# Fitting a helical minibinder to a GreA/GreB family protein

The target is a bacterial protein containing a GreA/GreB transcription elongation factor C-terminal domain: MSRSFVKDADESVGERLPDIPLSEHPNYVTPHGNAQLRERLVALRERRDALRTATDTLLQQRELAEVERELKWLNARVGSAIEVDLAQQPRDRVAFGAVVTVDSDEGEARYRIVGEDEADVEHGRVSYVSPLAKALLGARVGEEVTWQRPAGDLSVEVVGIDYPSD

The starting design is an 81-residue minibinder: SKREKIIKLVLEIMEYLELYGLTYFAERLEEAFDDFKKNASDENLMYLLDKVSEIERYYYFDKNFSRLKKKIDKLFELDKQ

Here is the predicted structure of the unmutated complex.
């Protein structure tokens, strides 16, 4: 009675995937980042539609559930995006979208402060909500700030601020 | 030691999470990490690895996470030893 063949076969499909958490921070994005979010949404919708047309196996049904979960999240991100006009940013202090050159005991490094969905640590793009970005926001060339890291604090000096188009 | 390698690697994972702005996951991982530092039992190690697996489940598909994924894979390889 409680152990039907159909119920067991649908167990992995019948369980709802947990929603992807939405950030509580304002969803600032660069112009390029906003375009990328919209392109990603179009591509993901196309993937969902293709899966709905050709879903024949439990594996394909699971993939569809994953895509629909991501699509719910991505729709929310696109809908809440606040595009920042980089041409309007202050040139004399660190703000959203800045490329910041820093110097420290670990050497010189460059970071771009970007939206949460644009982070790419391998290429020096850091989320504006990160401890590093929080330390840098508002700083001027010549200021020292403390980057609070899990392994220990690092004092960094701002040596350059740029706002190139992205 | 294996314990020292795990500790260093988890610290690196937490830093990368923070740079990505995933501070919620970094904080949850920190809780399990502190328990493991206090008592490096098999139970605490398994709980720590379970929390790392939660991160991978949510961000496995993000192309920008390649270096983070490499660190996670290395952590799981250390567990097999």
């Amino acid at each position: 009675m409680s152990r039907s063949f159909v119920k067991d076969a649908d167990e992995s499909v019948g369980e709802r995937l947990p929603d992807i958490p939405l950030s509580e921070h304002p969803n600032y994005v660069t112009p390029h980042g906003n375009a990328q979010l919209r392109e990603r949404l179009v591509a993901l919708r196309e993937r969902r539609d293709a899966l709905r047309t050709a879903t024949d196996t439990l594996l394909q049904q699971r993939e569809l559930a994953e895509v629909e979960r991501e699509l719910k999240w991505l729709n929310a991100r696109v809908g809440s995006a606040i595009e920042v006009d980089l041409a309007q940013q202050p040139r004399d202090r660190v703000a959203f979208g800045a490329v910041v050159t820093v110097d420290s005991d670990e050497g010189e490094a460059r970071y771009r402060i970007v939206g949460e969905d644009e982070a790419d640590v391998e290429h020096g793009r850091v989320s504006y909500v990160s401890p590093l970005a929080k330390a840098l926001l508002g700083a001027r060339v010549g200021e020292e700030v403390t980057w609070q890291r899990p392994a220990g604090d690092l004092s960094v000096e701002v040596v350059g601020i740029d706002y190139p188009s992205d | 030691s294996k314990r020292e390698k795990i500790i260093k690697l988890v610290l690196e994972i937490m830093e990368y999470l923070e740079l990505y702005g995933l501070t919620y996951f970094a904080e949850r991982l920190e809780e399990a990490f502190d328990d493991f530092k206090k008592n490096a039992s098999d139970e605490n190690l398994m709980y720590l690895l379970d929390k790392v697996s939660e991160i991978e489940r949510y961000y496995y598909f993000d192309k920008n996470f390649s270096r983070l994924k490499k660190k996670i894979d290395k952590l799981f390889e250390l567990d097999k030893q």

At the outset, the binder's first helix makes most of the contacts. Its L11, M14, E15 and E18 gather around the target's P150, while Y16 and Y20 rest on the target loop around V121. Binder L19 nestles among the target's V121, V126, L132 and W147 and forms a backbone hydrogen bond with S127. From helix 3, binder Y58 reaches the target's I20 and P21.

All structures here are predicted, and the verdicts on binding are computed from them rather than measured. Each design is built on the best so far, the incumbent, and compared with it.

## Helix 4 and the proline patch

Does R67A outperform the starting design? Yes, by a large predicted margin. In helix 4, the arginine only grazes the target's E122, whereas alanine packs against it, and binder Y58 gains a contact with the target's P18. Removing a long, flexible side chain may let the helix settle more comfortably. R67A becomes the incumbent.

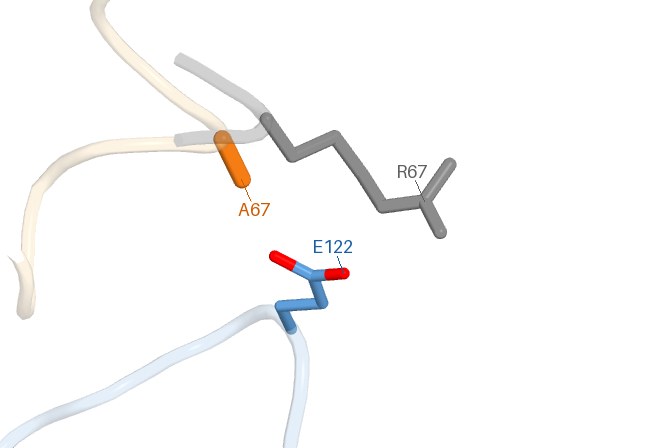
R67A beside the target's E122, with the old side chain in gray, the new one in orange and target residues in blue. Here and below, any dashes link polar atoms that lie close in one sampled model; only those that persist from model to model count as bonds in the text.

Is the E18I variant a tighter or a looser binder than the incumbent? Much looser, in the prediction. The helix 1 glutamate lies against the target's P131 and P150, but with isoleucine the binder has no reliable docked position. Although prolines offer a nonpolar surface, this spot may need a slender side chain or a charged tip, and branched isoleucine has neither.

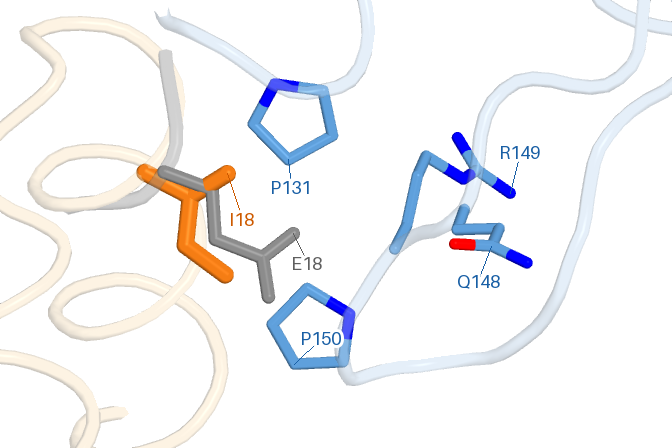
E18I with the target's P131, Q148, R149 and P150.

Is K70R a favorable change? It is predicted to be neutral. The helix 4 lysine just brushes the target's E122, while arginine forms a salt bridge with it. An exposed ion pair competes with water, which may be why it earns nothing here. K70 stays.

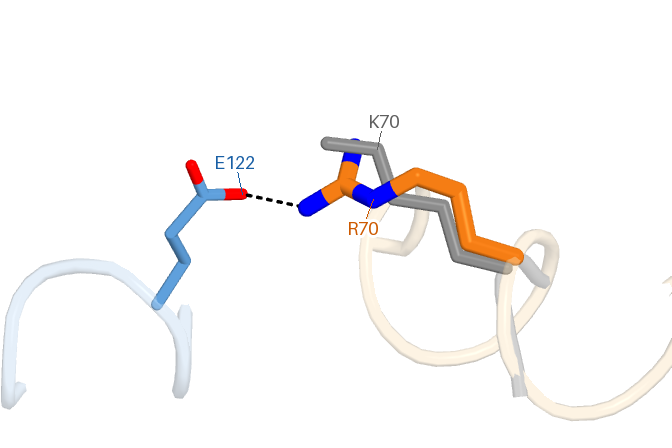
K70R and the target's E122.

Do E15I and E18Q together beat the incumbent? No, the model puts them far behind. Binder position 15 still packs on the target's W147 and P150, and position 18 on P131 and P150, so the contacts don't explain the drop. Both substitutions remove a negative charge near the target's R149, which could matter, but their effects can't be separated.

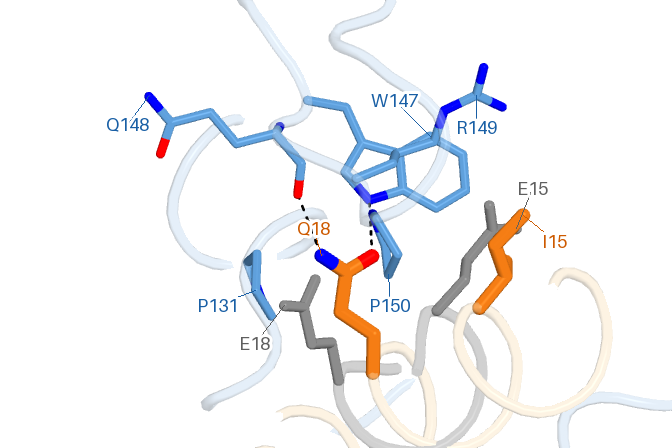
E15I and E18Q among the target's P131, W147, Q148, R149 and P150.

## The target's N-terminus and the binder's first helix

Does D73N tighten or loosen binding? Neither, as computed. The helix 4 aspartate forms a salt bridge with the target's R3, while neutral asparagine finds no lasting partner. Elsewhere, binder Y58 picks up the target's I20. The salt bridge appears dispensable, and the incumbent stands.

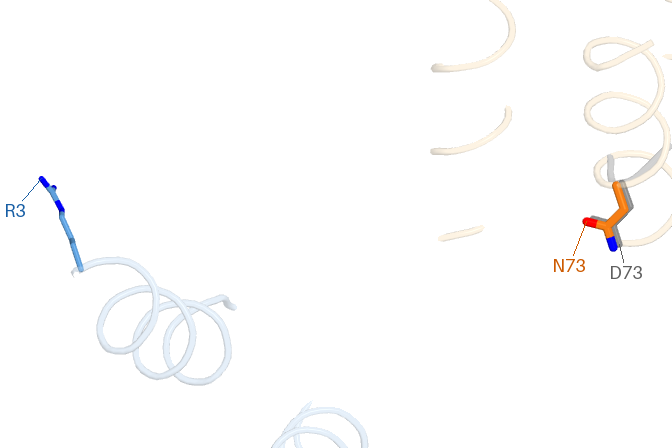
D73N and the target's R3.

Is it helpful to combine Y20M with Y60G? The predicted effect is neutral. Methionine keeps the tyrosine's packing on the target's A119 and V121 but loses D120. Glycine, in a binder loop, gives up a hydrogen bond to the target's E66, and the bond from binder S66 to target E122 also disappears. These contacts seem expendable, but the pair offers no gain and is set aside.

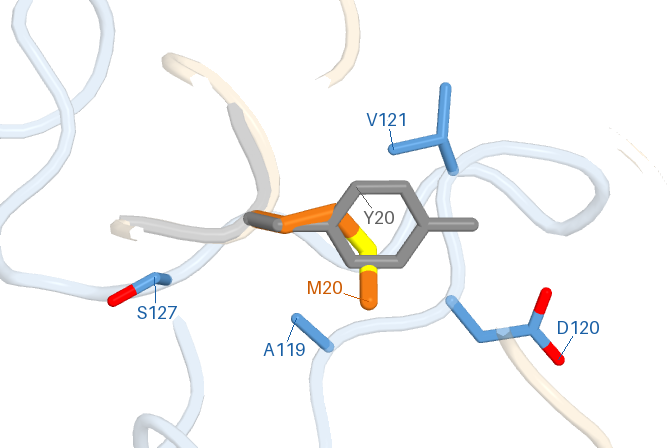
Y20M with the target's A119, D120, V121 and S127.

Does F76Y improve on the incumbent? No, its computed performance is on par. The helix 4 phenylalanine packs against the target's R3, and tyrosine, with its added hydroxyl, holds no steady contact. This is a second sign that R3 contributes little.

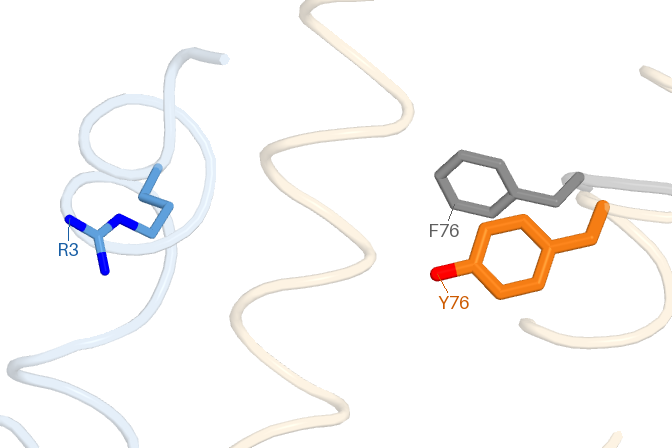
F76Y and the target's R3.

Is a design with E15D and D73E tighter or looser? It is predicted to be far looser. The original residues pack on the target's W147 and P150 and pair with its R3, respectively, but the variant can't be docked with confidence. Both charges survive, so side-chain length or shape looks important. Since position 73 tolerated asparagine, suspicion falls on the shorter D15, which is also less suited to a helix, though this design doesn't isolate it.

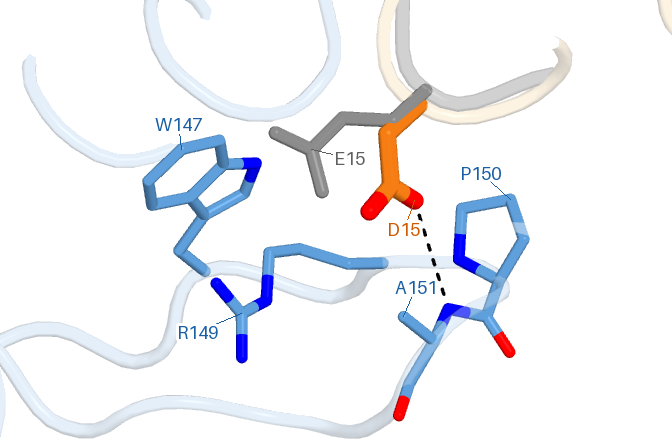
E15D beside the target's W147, R149, P150 and A151.

## Helices 1 and 2, and the target's E122

Are Y16L and T23E a favorable pair? Yes, they bring a clear predicted gain. Leucine preserves the tyrosine's nonpolar contact with the target's V121. In helix 2, threonine had no regular partner, whereas the longer, charged glutamate packs on and hydrogen-bonds to the target's H25 and forms a salt bridge with K134. Binder Y24 also gains the target's P21, and Y58 its I20.

The new polar contacts are an appealing explanation, but neither substitution is tested alone. Both join R67A in the incumbent.

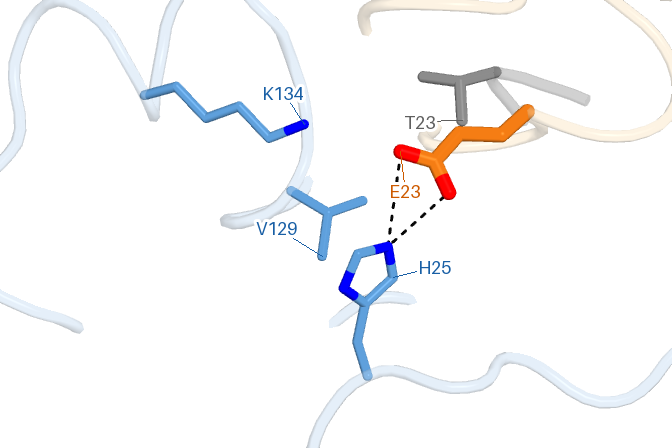
T23E with the target's H25, V129 and K134.

Does the combination of E15R and E18N outperform this incumbent? No, it falls far short in the prediction. Arginine trades the glutamate's packing on the target's W147 and P150 for a place near R149, a like charge. Asparagine keeps the target's P131 and P150 and adds hydrogen bonds to W147 and the backbone of Q148.

Meanwhile, binder A67 gains the target's E122, but L11 loses P150 and A151, and L19 loses L132. Repulsion and weakened nonpolar packing plausibly outweigh the new bonds.

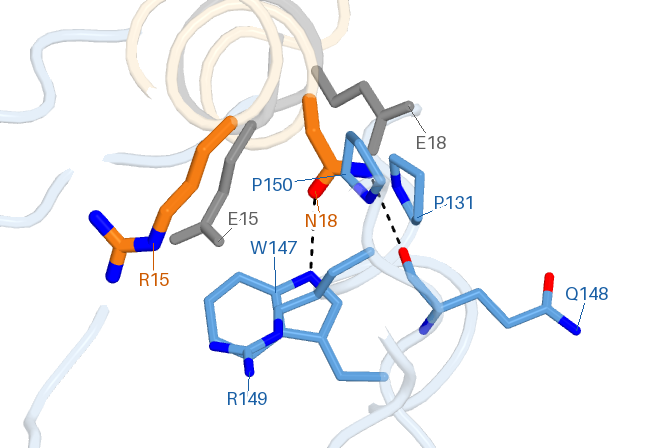
E15R and E18N among the target's P131, W147, Q148, R149 and P150.

On the current incumbent, does K70R bind more tightly or more loosely? Its predicted affinity is about the same. Lysine now makes its own salt bridge with the target's E122, and arginine simply reproduces it. Either positive side chain seems to serve, so K70 remains.

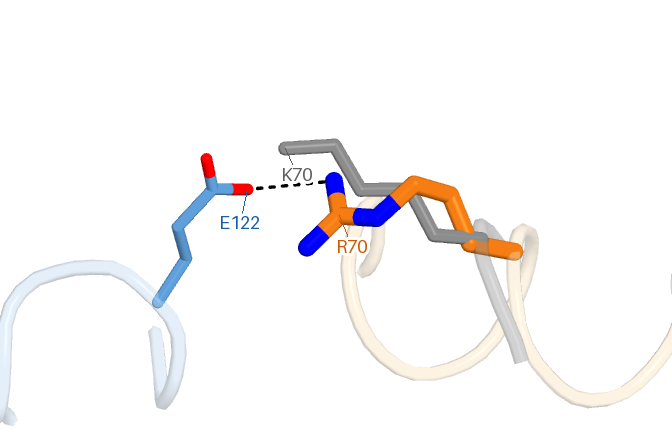
K70R next to the target's E122.

## Helix 3 and the sides of helix 1

Do D50K and R57E, both in helix 3, help? The computed result is neutral. Position 50 goes from no stable contact to a glancing one with the target's F5. At 57, an arginine that skims the target's R69 becomes a glutamate with a salt bridge to the target's K7 and a backbone hydrogen bond to R69. These contacts at the rim yield no net benefit, and neither substitution is kept.

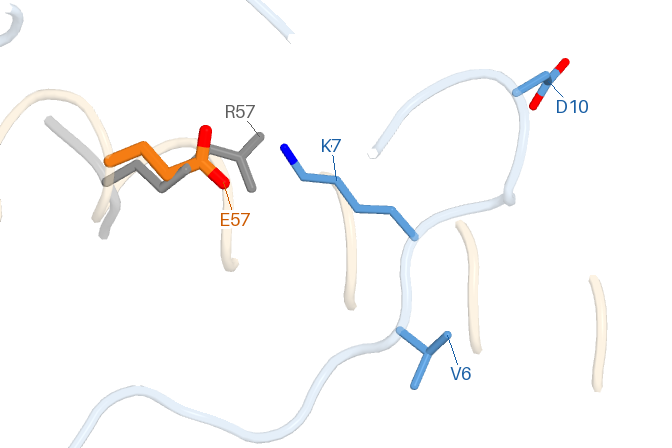
R57E with the target's V6, K7 and D10.

Does R57E alone beat the incumbent? No, the two are level in the model. The backbone hydrogen bond to the target's R69 again replaces a faint contact, but the K7 salt bridge is absent. Position 57 appears to accept either charge.

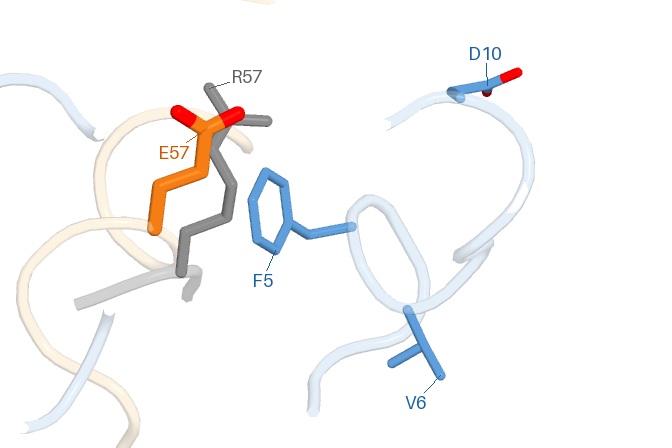
R57E with the target's F5, V6 and D10.

Do Y20H and E30K make a tighter or a looser binder? Neither, by prediction. Histidine's smaller ring covers the same target residues as tyrosine: A119, D120 and V121. Position 30, in helix 2, has no persistent target contact with either charge. The incumbent is unchanged, although position 20 again looks tolerant.

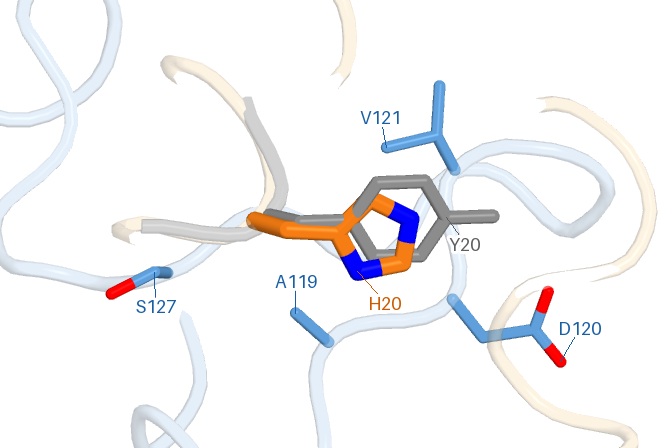
Y20H with the target's A119, D120, V121 and S127.

Is pairing E15Q with Y58E favorable? No, it is predicted to weaken binding. Glutamine retains the target's W147 and P150 and adds R149, but glutamate at 58 loses the tyrosine's packing on the target's I20. The binder shifts, taking E23 off the target's H25 and Y24 off its P21. Losing an aromatic support may tip that side away, though the missing charge at 15 could also contribute.

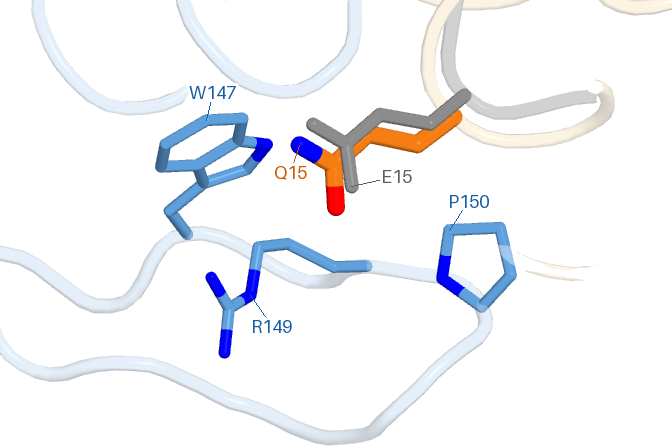
E15Q beside the target's W147, R149 and P150.

## What the target wants

The best design carries Y16L, T23E and R67A. It has a confidently modelled interface and is predicted to bind far better than the start: SKREKIIKLVLEIMELLELYGLEYFAERLEEAFDDFKKNASDENLMYLLDKVSEIERYYYFDKNFSALKKKIDKLFELDKQ

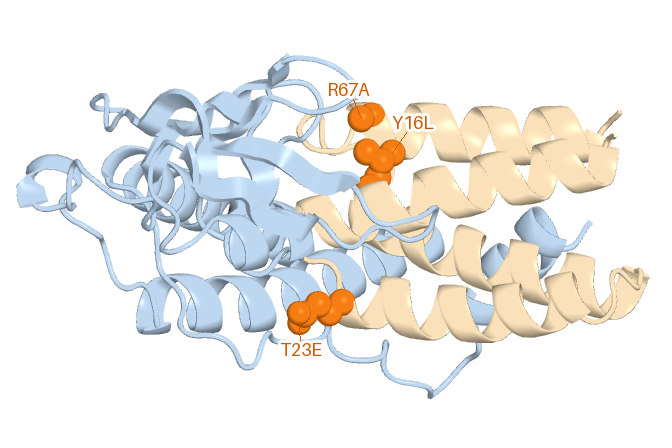
The final complex, with the target in pale blue, the binder in pale orange and side chains that differ from the start as orange spheres.

The predictions favor an interface built on binder helix 1. L19 fills the target's nonpolar pocket at V121, V126, L132 and W147, while L11 and M14 cover P150, although none of these three binder residues was varied. Leucine at binder position 16 suits the target's V121, and position 20 accepts tyrosine, histidine or methionine in the combinations tried.

Glutamate is favored at binder positions 15 and 18. Every design that changed either fared worse, though only E18I was tested alone. Avoid a branched nonpolar residue at 18, and be wary of shortening 15 or giving it a positive charge near the target's R149.

Around that core, the models favor small alanine over arginine at binder position 67, a glutamate at 23 facing the target's H25 and K134 (tested together with L16), and probably an aromatic residue at 58 against I20. Lysine and arginine serve equally at 70, and adding salt bridges to the target's K7 or E122, or losing the one to R3, makes little predicted difference.